Client: The target is holo-[acyl-carrier-protein] synthase: MLHITGRVRGVGTDIVALQRIAEVCERHPRFPHRILTDAEYAYCQQGKKSFLQHLAGRFAAKEAIIKALGHKVPWRDMEILNHPSGQPYVNLTGEAAERAQGGKIHVSIAHEPTFAIAVAIWEGE

My starting minibinder is: SSELYEKIENGELSRTQALHAAGYLMISIARNGDKEALKYLRIIAEQRKDDTAFEAVPIFIELIDREQ

Structure prediction before any mutation:
Amino acid sequence: MLHITGRVRGVGTDIVALQRIAEVCERHPRFPHRILTDAEYAYCQQGKKSFLQHLAGRFAAKEAIIKALGHKVPWRDMEILNHPSGQPYVNLTGEAAERAQGGKIHVSIAHEPTFAIAVAIWEGE
Amino acid sequence: SSELYEKIENGELSRTQALHAAGYLMISIARNGDKEALKYLRIIAEQRKDDTAFEAVPIFIELIDREQ
């Protein structure tokens, strides 16, 4: 059952090549920790997808969220986790929560061997 | 384009192509009120109704429908 009470305030999309993310990680080994919360990092180490696929998906999703909000916010203020069903959900904190103005972020992420695509919707009150 | 819309109707898009198309259609709907794009977004939503990674698509549609 959908619990939707607001309106669309923004939409963002992003596509990222896994090779780009791999090259950034090679040059900056702490990059995954700069992008991911601790909970996200633990999640990205699980499942069928490689860590790189998970990381690229979160990166694309967070870029999409920034576009939907219309403001750059700290990466770790956006936390993308999954329900047991596999459905992604977004927790916002700090500056990201302030920019969302009490609203909600919905994301969709598609992972491929060579790239990731994400869509983000900002639902306002 | 007409070629994109034909592929949507025929179910010829891969999972990634479908999500990219959905994002494009959502932007067109949100910015321009593009009713044709909404028709095709609904088709994607039905085709991908069992894919939890597409959860944002039916949510977007519900939000747009309420604004009518």

Consultant: The structures and outcomes that follow are all computed predictions, untested by experiment.

Client: For the first step, rate A30H with T52Q in the binder: helps, hurts, or neutral?

Consultant: Helps, by prediction, so this becomes the current lead. Binder Ala30 only grazes target Val11, whereas His30 lies against the target strand from Val8 through Arg9 and Gly10 to Val11. Binder Gln52 has less contact with target Gln87 than threonine does. The histidine's wider coverage is the likelier source of the gain, though the mutations come together.

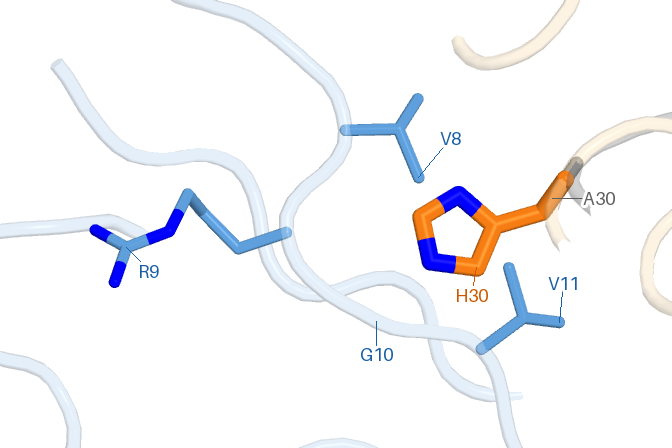
A30H is shown beside target Val8 to Val11, with the old side chain gray, the new one orange and target residues blue. Dashes in these pictures mark polar contacts in a single prediction; the discussion ignores those that don't recur across predictions.

Client: Predict the outcome of H30Y with E62W on complex formation.

Consultant: It is predicted to be strongly disfavoured. Binder Tyr30 covers the same strand as histidine and adds a hydrogen bond to the backbone of target Arg9. Binder Trp62 rests on target Ile4, as glutamate does, but binder Ile59 loses its contact there. These modest shifts don't explain so large a drop.

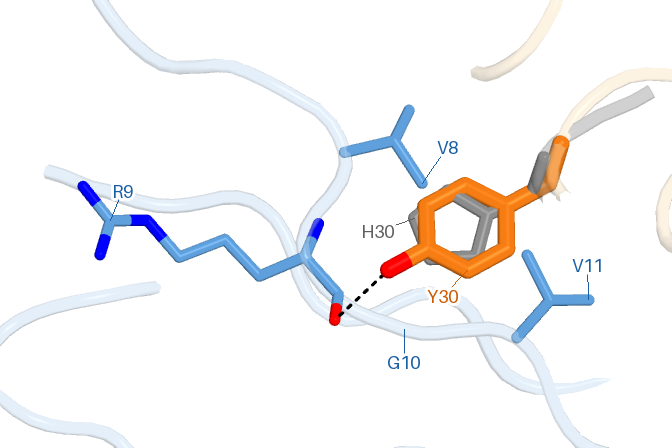
H30Y is shown with target Val8, Arg9, Gly10 and Val11.

Client: Would ordering L63S with R66I give me a better binder than I have now?

Consultant: No, a much worse one is expected. Binder Leu63 nestles among target Ile4, Gly6, Val8 and Glu123, a patch that small, polar serine hardly reaches. Isoleucine cannot replace the hydrogen bond from binder Arg66 to the backbone of target Ile4, and binder Glu67 loses its bond to the backbone of target Val8. Together the mutations probably unfasten this end of the binder's fourth helix.

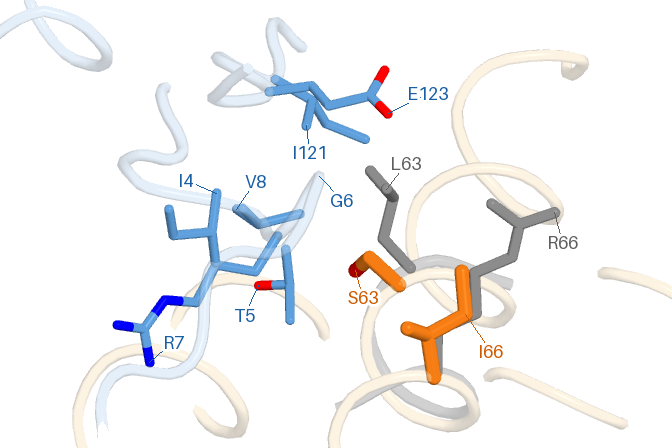
L63S and R66I are shown with target Ile4 to Val8, Ile121 and Glu123.

Client: With F54T and F60V, is binding tightened or loosened?

Consultant: Greatly loosened, by the look of the prediction. Binder position 54, in a loop, only brushes target Ser108 with either residue. Binder Phe60, however, spans target Val8, Val11 and Ile121, and valine reaches only Ile121. Uncovering that hydrophobic patch is the more plausible cost, although F54T may contribute.

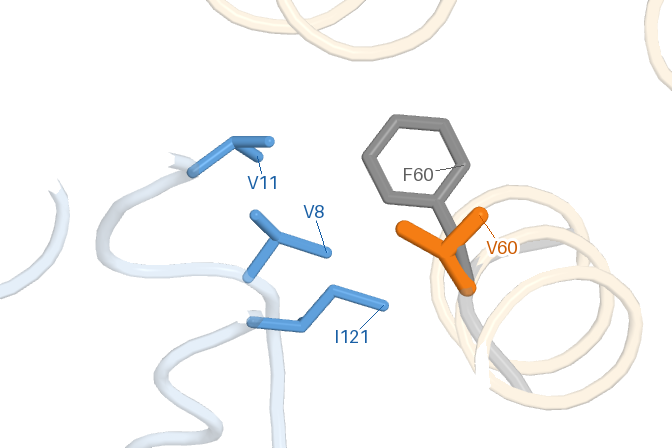
F60V is shown with target Val8, Val11 and Ile121.

Client: How do you rate T16V: helps, hurts, or neutral?

Consultant: It is predicted to help, and it joins the current lead. Binder Val16 keeps threonine's contacts with target Ala110, His111, Glu112 and Ile117, giving up Phe115 and a hydrogen bond to Glu112. Binder Ser14 now bonds to that glutamate instead. A methyl in place of a hydroxyl may suit this partly nonpolar site, especially when a neighbour takes over the polar role.

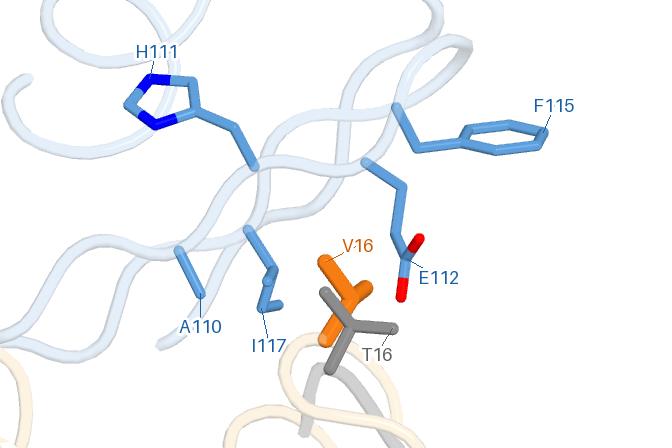
T16V is shown with target Ala110, His111, Glu112, Phe115 and Ile117.

Client: What do you predict for complex formation with M26K and I59Q?

Consultant: It is predicted to be heavily disfavoured. In the current lead, Met26 sits on target Val11, Val119 and Ile121, and Ile59 on target Leu2, Ile4 and His106. The variant cannot be placed reliably, so its contacts are unknown. Burying a charge and an amide against mostly hydrophobic surfaces is probably costly.

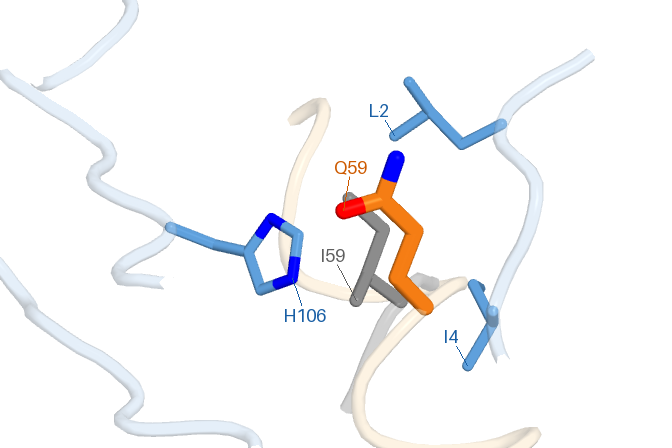
I59Q is shown near target Leu2, Ile4 and His106, with the variant laid onto the earlier design's pose.

Client: Would ordering H20F get me a better binder?

Consultant: No, a roughly equivalent one is predicted, so the current lead keeps His20. Either ring leans on target Ile117, and elsewhere binder His30 picks up target Gly10. Phenylalanine finds no additional partner, which may be why its greater hydrophobicity brings no clear benefit.

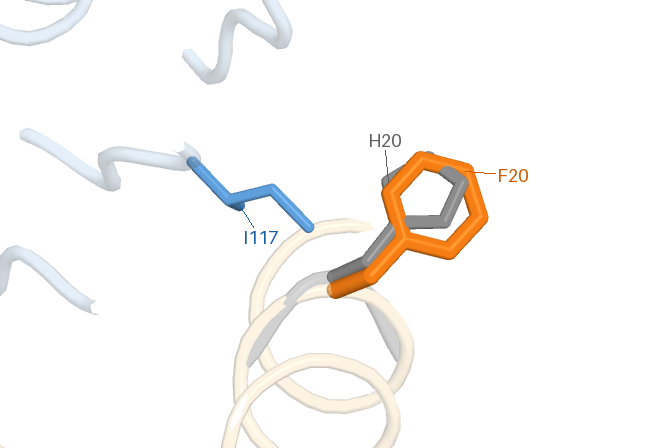
H20F is shown beside target Ile117.

Client: Does H30Q tighten binding or loosen it?

Consultant: Loosens it sharply, as modelled. Binder His30 lies over target Val8, Arg9 and Val11. Glutamine instead hydrogen-bonds to the backbone of target Val11 and Thr13 and contacts Gly12 and Thr13, with the binder sitting differently. As a lone mutation, this shows that position 30 matters, perhaps because the ring helps set the binder's place along the strand.

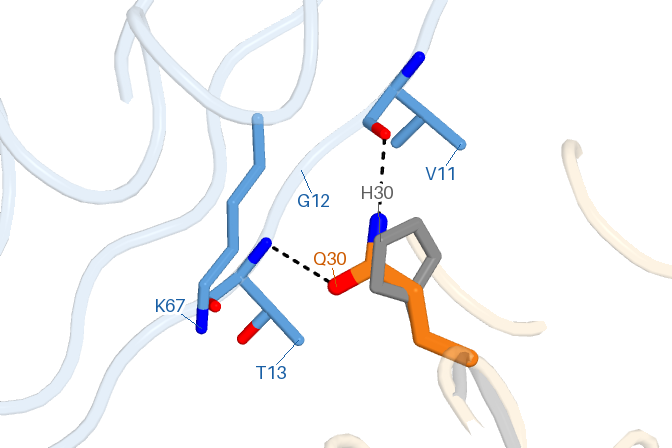
H30Q is shown with target Val11, Gly12, Thr13 and Lys67, with the old binder laid onto the variant's pose.

Client: Rate V16K with I59S: helps, hurts, or neutral?

Consultant: Hurts badly, by prediction. Binder Val16 fits against target Ala110 to Glu112 and Ile117, while binder Ile59 covers target Leu2, Ile4 and His106. No trustworthy arrangement emerges for the variant, so nothing shows lysine pairing with the nearby glutamate. Losing nonpolar packing on both binder helices at once is a reasonable explanation.

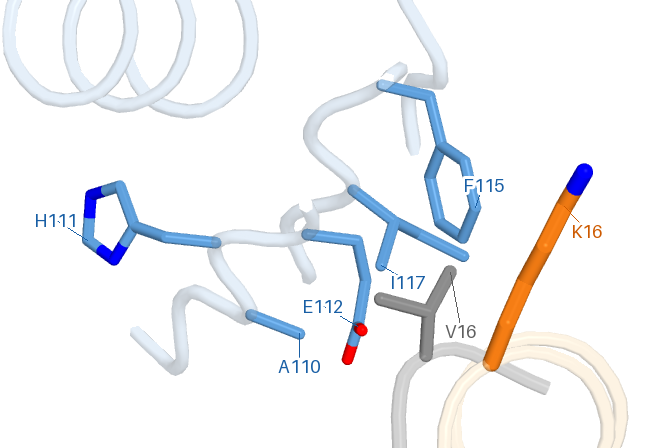
V16K is shown with target Ala110 to Glu112, Phe115 and Ile117.

Client: Predict how L19W with Q52L affects complex formation.

Consultant: It is predicted to be strongly disfavoured. Binder Leu19 sits among target Ser108, Ile109, Ala110, Ile117 and Val119. Tryptophan trades the Ser108 to Ala110 stretch for target Thr13 and Ala118. Binder Val16 loses target Ala110 and His111, and binder Ser14 loses its bond to target Glu112, although binder Arg15 gains a salt bridge there. Binder position 52 stays peripheral, so I suspect the bulky indole unsettles its neighbours.

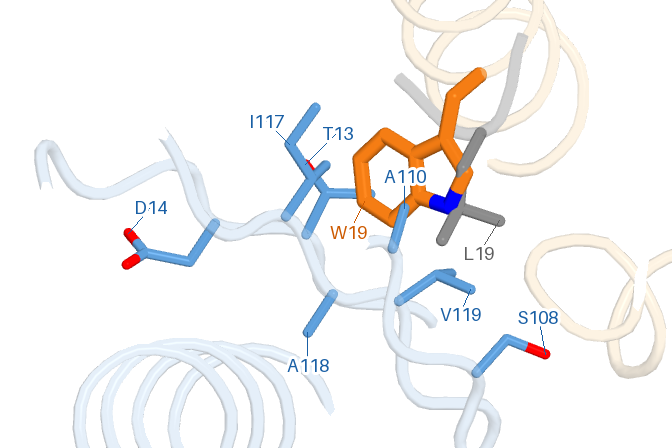
L19W is shown with target Thr13, Ser108, Ala110 and Ile117 to Val119.

Client: If I order L63F, do I get a better binder?

Consultant: No, the prediction is a far worse one. Binder Phe63 retains leucine's contacts with target Ile4, Arg7, Val8 and Glu123 and adds Gly6. Meanwhile binder Ile59 comes off target Ile4, and binder Glu67 off target Arg7. The ring may fit only at the expense of the rest of its helix.

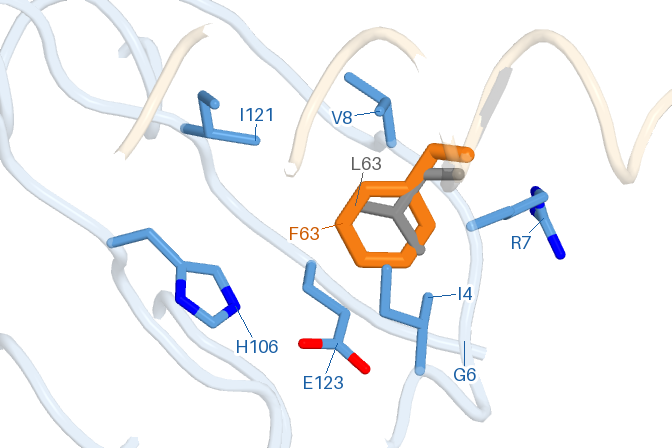
L63F is shown with target Ile4, Gly6, Arg7, Val8 and Glu123.

Client: With L19H and A53L, is binding tightened or loosened?

Consultant: Much loosened, going by the prediction. Binder His19 keeps target Ser108, Ile117 and Val119 but loses Ile109 and Ala110. Binder Leu53 takes those over while keeping alanine's backbone hydrogen bond to target Ser108. As in the step with L19W, binder Val16 loses packing and Ser14 its hydrogen bond. This suggests leucine fits position 19 particularly well, though neither step isolates it.

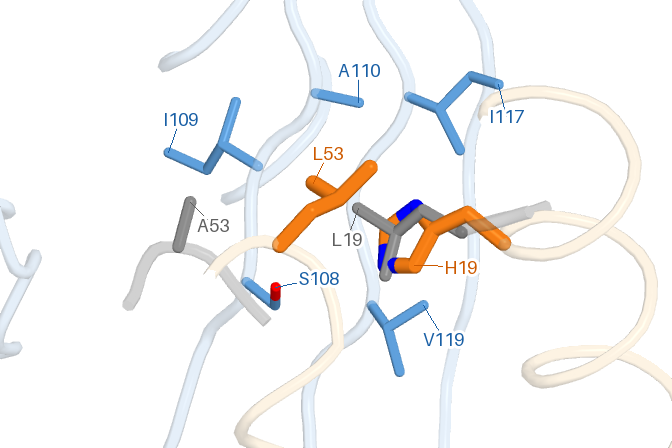
L19H and A53L are shown with target Ser108 to Ala110, Ile117 and Val119.

Client: Does L63W help, hurt, or come out neutral?

Consultant: It is predicted to hurt. Binder Trp63 keeps target Ile4, Arg7 and Val8 but drops leucine's contact with Glu123. Binder His30, Glu62 and Arg66 gain hydrogen bonds to the target backbone, while binder Glu67 loses its hold on target Arg7 and Val8. The new bonds may soften the penalty: tryptophan fares less badly than phenylalanine, so size alone is no explanation.

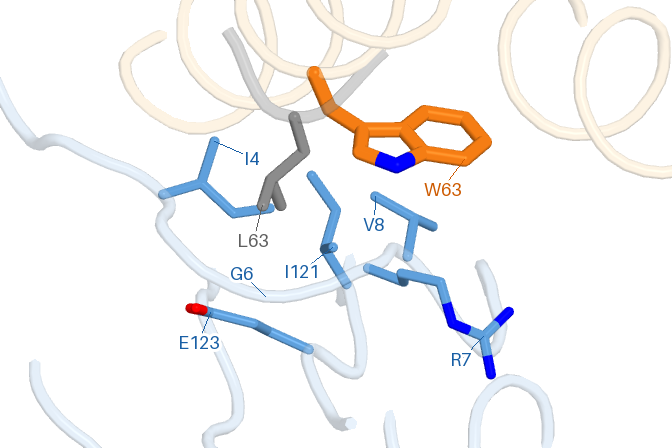
L63W is shown with target Ile4, Arg7, Val8 and Glu123.

Client: What is the outcome of V16T with E62K for complex formation?

Consultant: It is predicted to be greatly disfavoured. Binder Thr16 regains target Phe115 and the hydrogen bond to Glu112, while binder Ser14 loses its own bond and Leu19 slips off target Ile117. Binder Lys62 scarcely meets target Ile4, where glutamate rests, and binder Ile59 loses that contact too. The reversion undoes an earlier gain, but the lysine's share is uncertain.

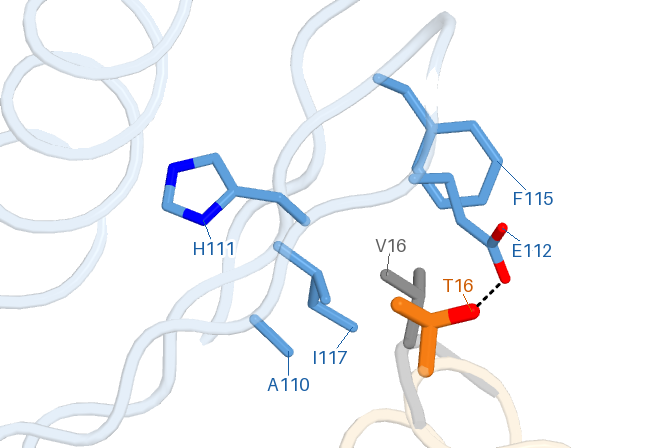
V16T is shown with target Ala110 to Glu112, Phe115 and Ile117.

Client: Would ordering Y24Q with E55Q give me a better binder?

Consultant: Yes, a better one is predicted, and both mutations enter the current lead. Binder Glu55 simply rests against target Gln87. Gln55 hydrogen-bonds to it and to the backbone of target Pro88 and Val107, lies against Pro88, and bonds through its own backbone to target Ser108. An amide can donate hydrogen bonds to backbone carbonyls, which a carboxylate cannot, and that probably matters here. Binder Gln24 just skims target Thr13, where tyrosine has no lasting contact, but it may contribute too.

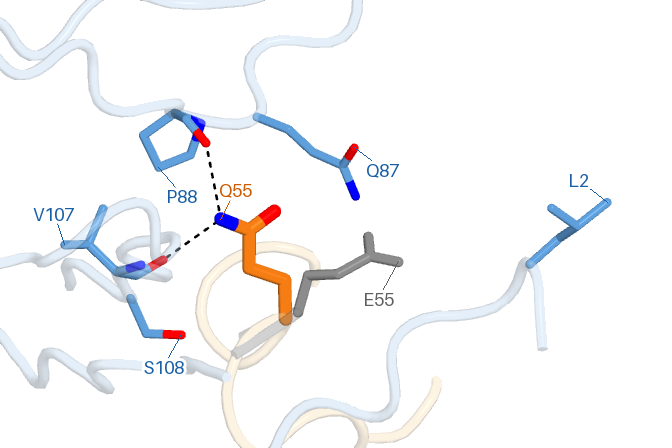
E55Q is shown with target Leu2, Gln87, Pro88, Val107 and Ser108.

Client: Is binding tightened or loosened by G23L?

Consultant: Loosened a great deal, as modelled. Binder Gly23 lightly touches target Val11, Thr13 and Val119. Leucine presses on Thr13 and Val119, but binder Val16 loses target Ala110 and His111, and binder Leu19 loses target Ser108. A salt bridge from binder Arg15 to target Glu112 and contact between binder Ala53 and target Ala110 don't compensate. Glycine probably lets the helix lie close to the sheet.

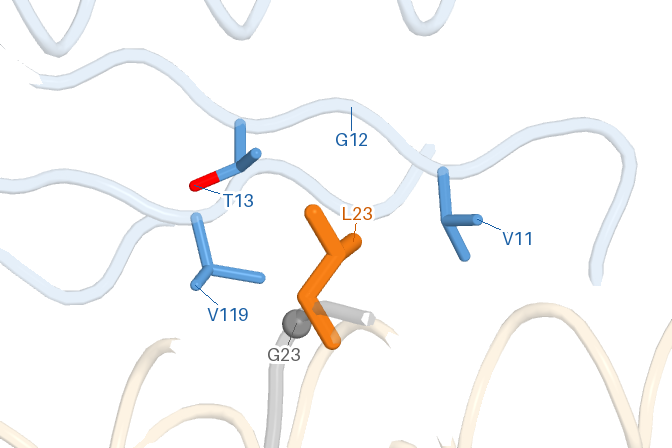
G23L is shown with target Val11, Gly12, Thr13 and Val119.

Client: Rate R15N with G23D: helps, hurts, or neutral?

Consultant: Hurts severely, by prediction. Binder position 15 makes only glancing contact near target Ala110 either way. Binder Asp23 reaches target Thr13 and Val119 more fully than glycine, while binder Met26 loses Val119 and binder Ala56 gains target Val107. Crowding at position 23 again seems likely, perhaps with a cost for burying charge, though R15N is not tested separately.

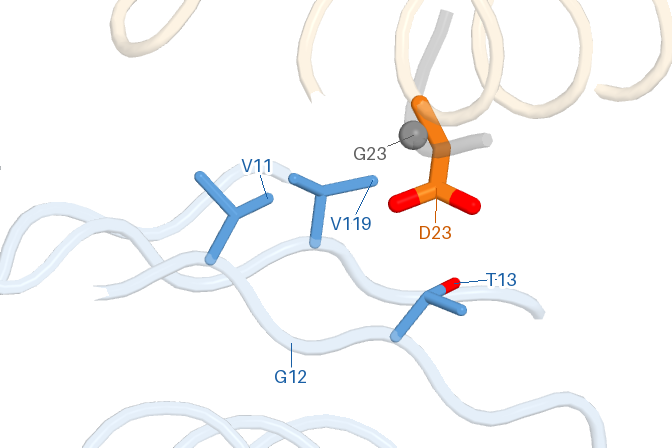
G23D is shown with target Val11 to Thr13 and Val119.

Client: Which design comes out best overall?

Consultant: The one carrying T16V, Y24Q, A30H, T52Q and E55Q. It is predicted to be far better than the start, with a confidently modelled interface: SSELYEKIENGELSRVQALHAAGQLMISIHRNGDKEALKYLRIIAEQRKDDQAFQAVPIFIELIDREQ

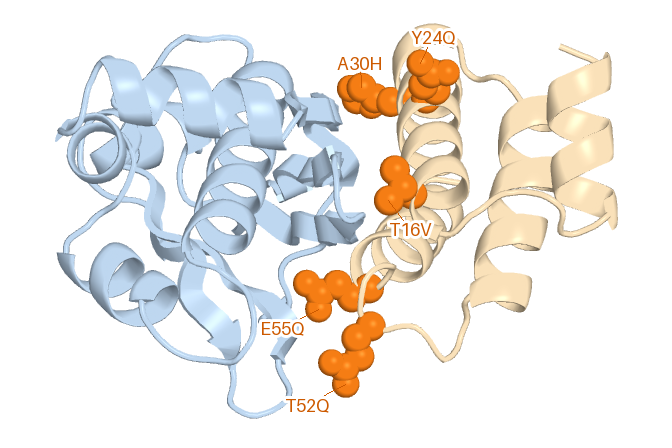
The whole final complex is shown with the target pale blue, the binder pale orange and side chains that differ from the start as orange spheres.

Client: So what does this target want from a binder?

Consultant: The predictions favour closely fitted nonpolar side chains across the target's strands. On the binder's second helix, that means compact Val16 and aliphatic Leu19 around target Ala110 and Ile117, with Met26 and Ile27 by target Val11. Binder position 20 accepts histidine or phenylalanine. On the fourth helix, it means Ile59 against target His106, aromatic Phe60 across target Val8, Val11 and Ile121, and Leu63 by target Val8 and Glu123.

Around that core, they favour polar groups that meet the target's backbone: binder His30 at target Arg9, binder Gln55 at target Pro88 and Val107, and binder Glu67 at target Val8. The binder's backbone at Ala53, Gln55 and Ala56 also bonds to target Ser108.

Single mutations argue against leucine in place of binder Gly23, glutamine at 30 and aromatic rings at 63. Paired mutations suggest, less certainly, avoiding rings at 19, a small residue at 60, and polar replacements at 26, 59 or 63. Above all, the predictions favour side chains that fit alongside their neighbours, since added contacts at one position often come with losses nearby.